Student: The target is an IS200/IS605 family transposase from Armatimonas sp.

Target sequence: MPSVHNEVYLHLVWATWDRLPLLSPMRRERAFEEMVRKAGARRCSIVAINGMEDHVHILLHLATTSSIADLVHDLKGASSWLLNQDSEGEFRWQGGYGVFPVAPQALERVTDYIQKQEEHHREHTLNRLLEL

Starting minibinder: QLMDDYTEEEFEVYKKAFDLYFNSRPRPTKKERKELMAFLKKKYPKVYPYMKEVDEFLYGDDNQ

The predicted pose of the binder on its target:
Amino acid sequence: MPSVHNEVYLHLVWATWDRLPLLSPMRRERAFEEMVRKAGARRCSIVAINGMEDHVHILLHLATTSSIADLVHDLKGASSWLLNQDSEGEFRWQGGYGVFPVAPQALERVTDYIQKQEEHHREHTLNRLLEL
Amino acid sequence: QLMDDYTEEEFEVYKKAFDLYFNSRPRPTKKERKELMAFLKKKYPKVYPYMKEVDEFLYGDDNQ
């Protein structure tokens, strides 16, 4: 990979409506494939994507001419439309999203975090965080 | 800014805050979220604005 001149990387996150567990394993596979395709069509690339039953994390390489808000709108819209064509019931994303810029030296660590979502256990507590 | 440079400590806080918001079960209580936001605002101001936006879009109606 060439040097990172003029490259912008973002950690994006959003959730299903009301945090309902709407993302079955099959829906995740279909939604992620559609998001990768749609990002590529906008000259952006999804470096990493993963999620659980109620949210998605994306590490995105943003094209210099793309609006983040427009891209997220497209990714949410295309995937929502696709998932609503199946027989698993109504699908909705929650409005809004989180966006976190990622410095080049942090790309591997953020990629690792995203790819290991199933290993992040639900036993984390506030007390462990506050002891930092 | 689109390109923040976190220290190792800031990155650990970033991961743990995400895990609390998205991966913890049961989900964090309103009290726990308020305590986290106060903690981040005071000790990790580079992380705070991003996690506050996550808190608002996930729980904005419940934050009273």

Tutor: Every structure and binding outcome here is a prediction from a modeled interface, not a measurement.

Student: The first variant makes the binder replacements K15E, K16L, A17D and Y50Q. On the target, K15 touches Y113, K16 touches L129 and L132, A17 grazes L129, and Y50 meets F100 and P101. Should I worry about binding?

Tutor: No, predicted binding is about the same, so the starting design remains the reference. Binder E15 adds a salt bridge to target R109, while L16 trades target L132 for T125 and Q50 loses target P101. Gains and losses may cancel.

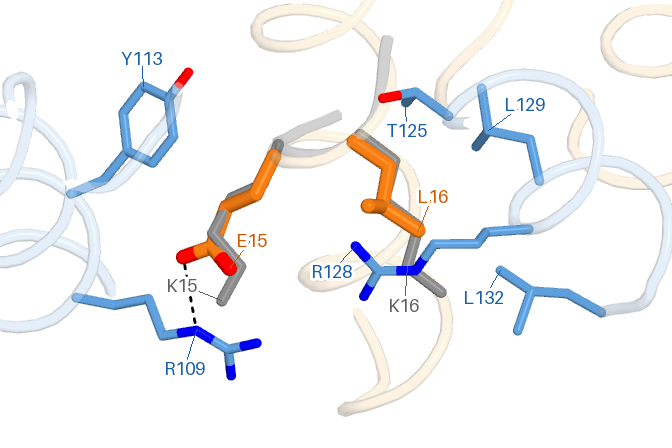
K16L and K15E near target R109, Y113 and L129, with old side chains gray, new ones orange and target residues blue. These views use one predicted model apiece and draw its polar contacts as dashes; a bond that most other predictions lack is treated as absent in the text.

Student: Which way do F11W, R25Q and R27V shift affinity? F11 rests on target R109 and V110, R25 pairs with target E53 and D54, and R27 hydrogen-bonds to target R19's backbone.

Tutor: Downward; predicted affinity drops. Binder W11 keeps the same partners, but Q25 loses the salt bridges and V27 has no stable contact. Those loop losses may outweigh removing positive charges near target R19.

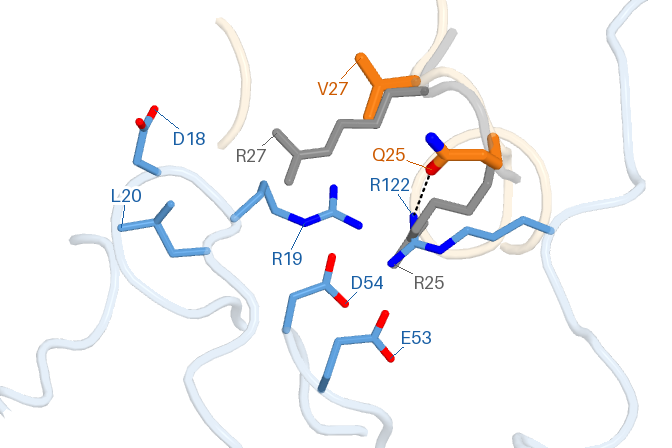
R25Q and R27V near target R19, E53 and D54.

Student: Take D4E and F22L. D4 grazes target A103, while F22 lies against target V13 and H55, its backbone bonding to target R19. True or false: variant and reference bind about equally?

Tutor: True, as modeled. Both new residues keep those contacts, suggesting that leucine can fill the ring's hydrophobic role.

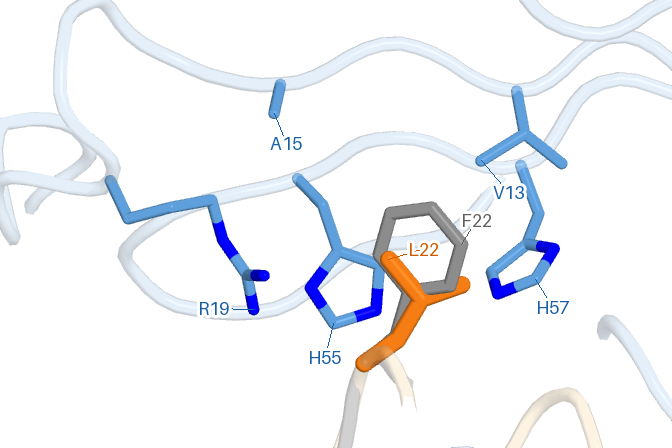
F22L near target V13, R19 and H55.

Student: Could L2E and L20F spoil binding? L2 touches target V8, and L20 just reaches target H124 and L126.

Tutor: No, they are predicted to enhance it, and this variant becomes the reference. Binder F20, in the first helix, settles against target L126, while E2 has no lasting contact and binder N23 loses its hydrogen bonds. The larger hydrophobic side chain may reach the target better, though neither replacement is isolated.

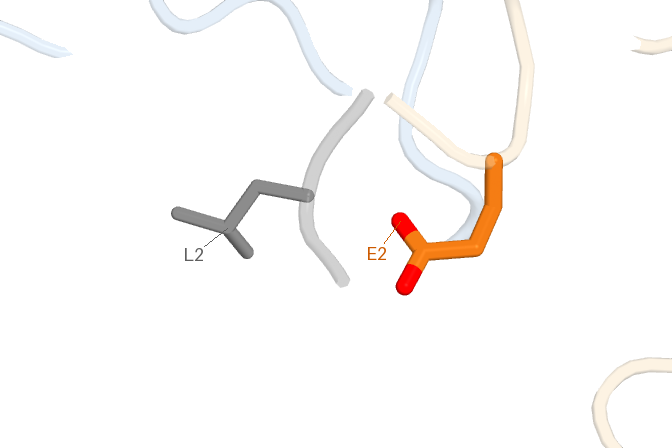
L2E, with the old binder laid onto the new pose.

Student: Where do E8Y, F11W, E12F and D19Y take affinity? E8 pairs with target R109, F11 touches target R109 and V110, E12 grazes target L132, and D19 hydrogen-bonds to target Y113.

Tutor: Sharply downward, in the prediction. No reliable pose emerges, so contacts cannot explain it. Swapping three acidic side chains for bulky rings along one helix may simply be too disruptive.

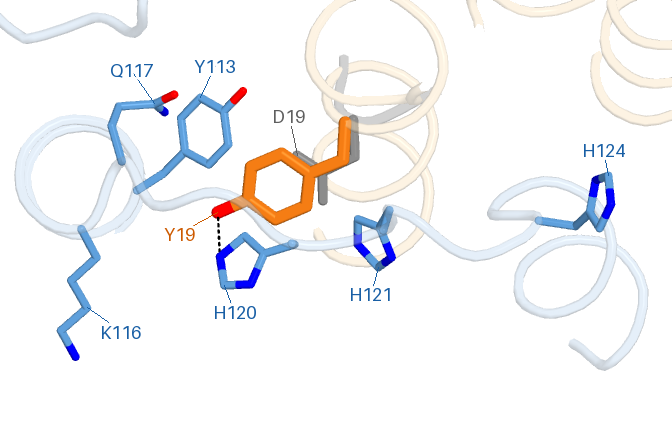
D19Y near target Y113, Q117 and H120.

Student: With Q1M and R25N, Q1 has no stable partner to lose, while R25 has salt bridges to target E53 and D54. Is it true that binding stays about equal?

Tutor: True, by prediction, so the reference stands. Binder M1 reaches target V99 and P101, and N25 holds no steady contact. Either the salt bridges are dispensable or the new packing compensates.

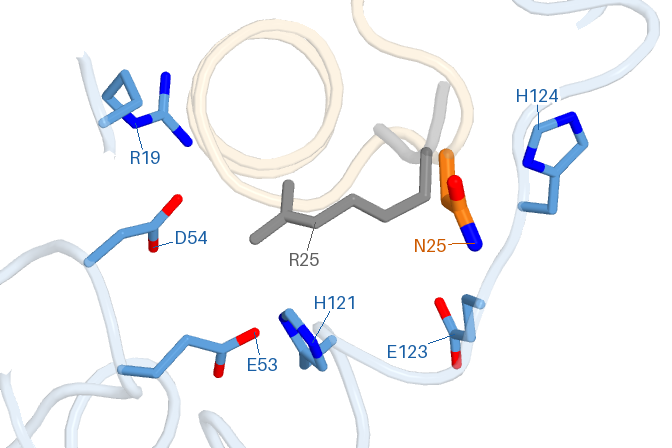
R25N near target R19, E53 and D54.

Student: Should Y14M, F20H and R25T concern me? Y14 hydrogen-bonds to target H11 and touches target F100, F20 meets target L126, and R25 has those salt bridges.

Tutor: Yes, binding is predicted to worsen greatly. The pose is too uncertain to read contacts from. A more polar residue against target L126 could contribute, but blame cannot be assigned.

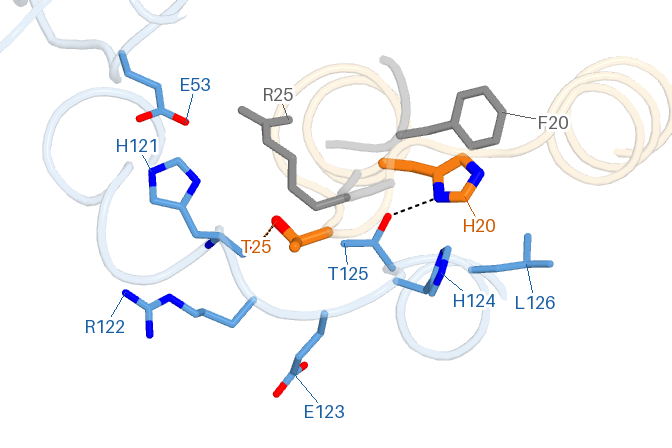
R25T and F20H near target E53, H124 and L126.

Student: Predict the direction for Y21E and L58I. Y21's backbone bonds to target R19, and L58, in the third helix, brushes target A15 and R19.

Tutor: Downward; computed affinity falls steeply, with no dependable pose. Such modest original contacts do not explain that. Perhaps these side chains support the binder's own fold.

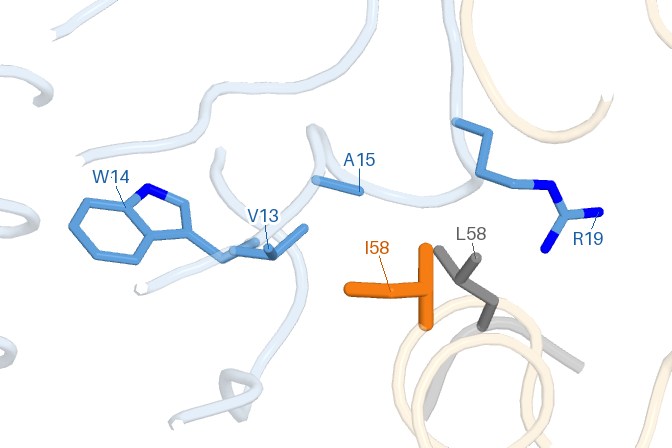
L58I near target V13, A15 and R19.

Student: Consider Y14W, K16Y, Y21E and Y59S. Y14 touches target H11 and F100, K16 touches target L129 and L132, and Y21 bonds to target R19, which Y59 grazes. True or false: binding matches the reference?

Tutor: False; the variant is predicted to bind worse. Binder W14 reaches target Y113 but loses its hydrogen bond, Y16 bonds to target T125's backbone, and E21 and S59 largely let go of target R19. Y21E appears in two losing variants, making it a suspect, though never tried alone.

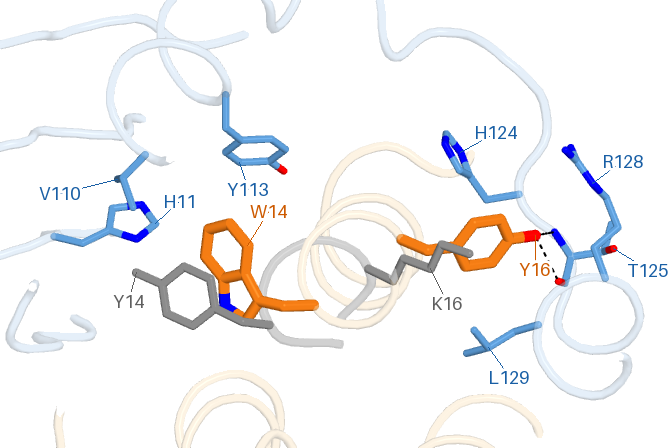
K16Y and Y14W near target H11, Y113, T125 and L129.

Student: Might M3L, F18M and R27H wreck binding? M3 touches target P101 and V102, F18 sits among target H11, V13, H57, F100 and Y113, and R27 bonds to the backbone of target D18 and R19.

Tutor: No, predicted binding improves, making this the reference. Binder M18 keeps target H57, F100 and Y113, H27 rests on target R19, and L3 only brushes target P101. Binder N23 regains its bond to target Q117. The mostly thinner contacts do not explain the gain, though histidine may ease repulsion from target R19.

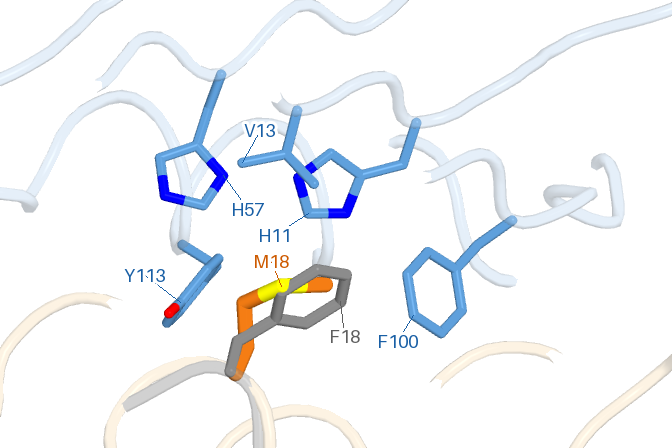
F18M near target H11, H57, F100 and Y113.

Student: How does affinity move with K16D and E32Y? K16 touches target L129 and L132, and E32, in the second helix, touches target L126.

Tutor: Neither way; it is expected to stay about level. Binder D16 keeps only target L129, and Y32 stays on target L126. Both positions seem tolerant of different chemistry.

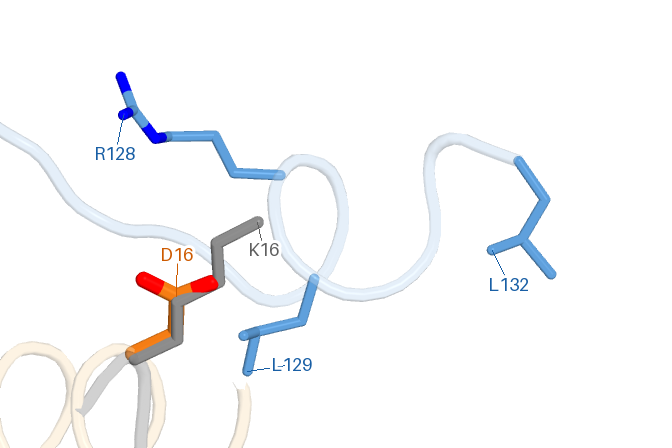
K16D near target R128, L129 and L132.

Student: Now take F11W, Y14W, D19N and F57M. F11 touches target R109 and V110, Y14 bonds to target H11, D19 bonds to target Y113 and H120, and F57 covers target W14 and G96 through G98. About equal binding, true or false?

Tutor: False; the variant is predicted to bind better and becomes the reference. The pose shifts. Binder W11 adds target A106, binder W14 moves onto target Y113, and N19 rests on target H120. Binder M57 touches target V13, Y97 and G98, with a backbone bond to target Q94. Both tryptophans also occur in losing variants, so any benefit from their larger rings probably depends on the accompanying replacements.

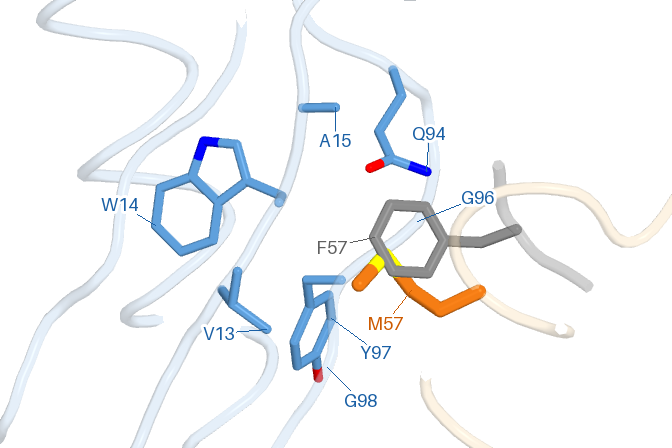
F57M near target V13, Q94, Y97 and G98.

Student: Are K16L and S24A cause for worry? K16 lies against target L129 and L132, and S24, in the loop, skims target H120.

Tutor: No, they seem to leave modeled binding alone and are not kept. Binder L16 meets target R128 and L129, and A24 meets target R122. Binder E35 and L36 lose target L126, possibly offsetting that.

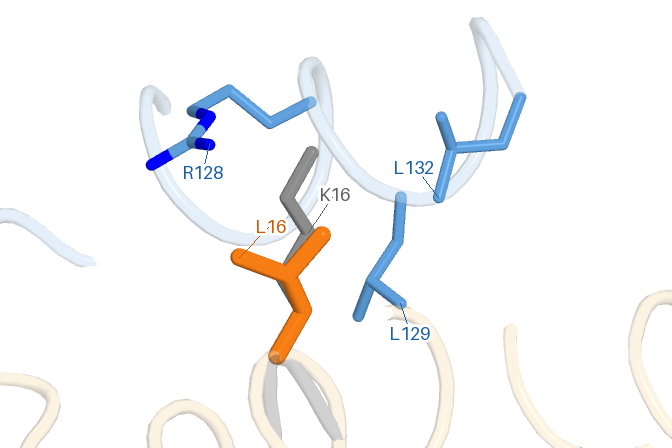
K16L near target R128, L129 and L132.

Student: Which direction for E8Q, F22R and F39L? E8 pairs with target R109, F22 nestles against target V13, H55 and H57, and F39 touches target L130.

Tutor: Downward, by a large predicted margin. Binder Q8 keeps a hydrogen bond in place of the salt bridge, and L39 retains its partner. Binder R22 bonds to target H55, H57 and Y113 but leaves target V13. Those bonds probably cannot repay placing a charge in a partly hydrophobic site, although the other replacements may contribute.

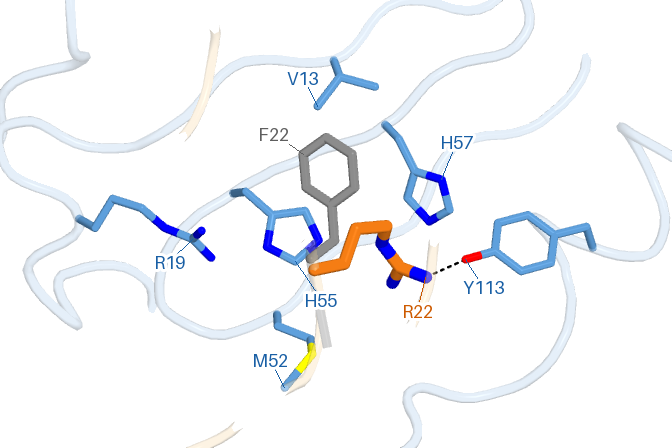
F22R near target V13, H55, H57 and Y113.

Student: Suppose I claim E2L, E8D and K16L leave binding about equal. E2 grazes target A103, E8 pairs with target R109, and K16 touches target L129 and L132.

Tutor: True, according to the prediction. Binder D8 preserves the salt bridge, L2 only skims target F100, and L16 meets target R128 and L129. A shorter acid apparently suffices at position 8.

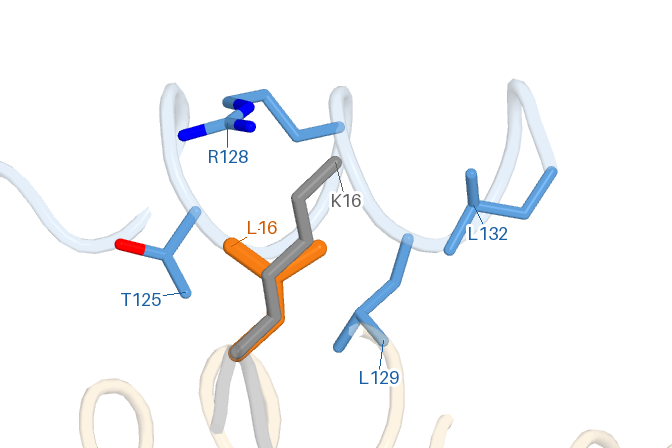
K16L near target T125, R128, L129 and L132.

Student: Should I worry about W11E, F22D and Y50R? W11 covers target A106, R109 and V110, F22 meets target V13, H55 and H57, and Y50 bonds to target H11 and touches target F100.

Tutor: Yes, predicted binding is far weaker. Binder E11 gains a salt bridge to target R109 but loses its hydrophobic partners, D22 leaves target V13, and R50 loses the hydrogen bond. Charges seem poor substitutes for this set of rings.

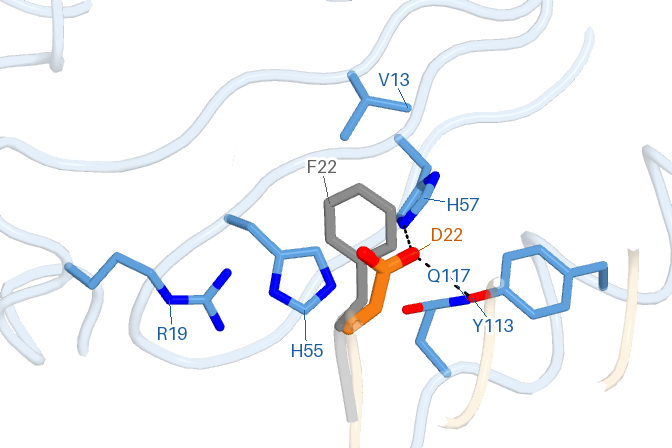
F22D near target V13, H55, H57 and Y113.

Student: Which way do M18F and F22D move affinity? M18 touches target Y113, and F22 sits against target V13, H55 and H57.

Tutor: Downward; expected affinity drops greatly. Binder F18 adds target H11 and H57, while D22 bonds to target H57 and Y113 but again loses target V13. Earlier references accommodate F18, so the likelier cause is the cost of stripping water from aspartate.

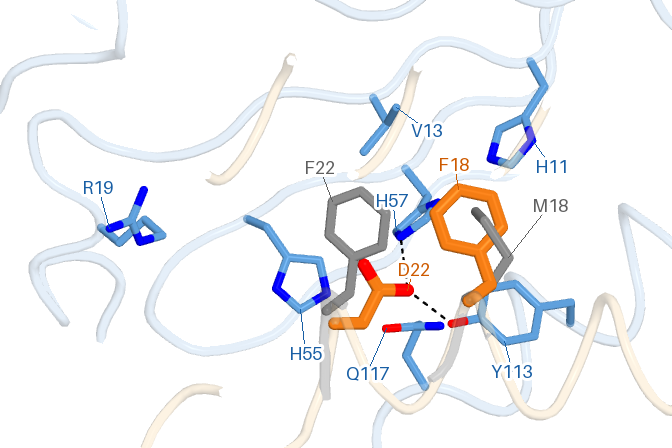
F22D and M18F near target H11, V13, H57 and Y113.

Student: Which design comes out best overall?

Tutor: The one carrying L2E, M3L, F11W, Y14W, F18M, D19N, L20F, R27H and F57M. It is predicted to bind far better than the start, with a confidently modeled interface.

Its sequence is: QELDDYTEEEWEVWKKAMNFYFNSRPHPTKKERKELMAFLKKKYPKVYPYMKEVDEMLYGDDNQ

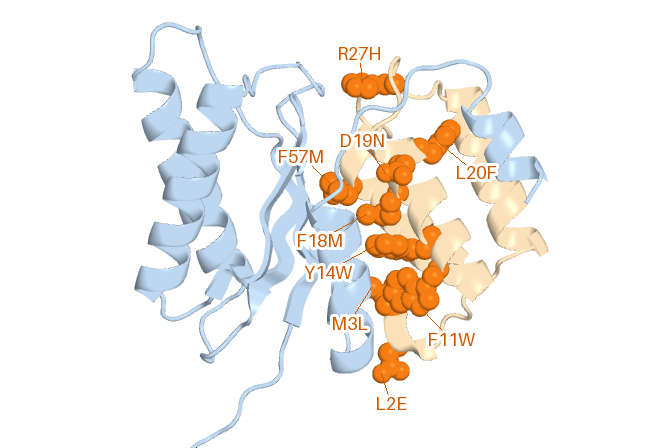
The final complex, with the target pale blue, the binder pale orange and side chains that differ from the start as orange spheres.

Student: So what does this target want from a binder?

Tutor: The predictions favor a hydrophobic face on the first helix: W11 against target A106, R109 and V110, W14 and M18 against target Y113, and F22 against target V13, H55 and H57. Leucine also serves at position 22 in the starting design. Binder L36 and F39 cover target L126, L129 and L130, binder Y50 and V54 cover target F100, and M57 lies on target V13, Y97 and G98.

Polar contacts surround that packing. An acid at binder position 8 pairs with target R109, N23 bonds to target H55 and Q117, and H27 bonds to target D54. Binder positions 2, 16 and 32 look fairly permissive.

Above all, the predictions favor keeping charge out of position 22, even when it brings new hydrogen bonds. They also caution against glutamate at 21 and against loading 8, 12 and 19 with rings together. Since every variant combines replacements, these preferences are firmer for the combinations than for any single residue.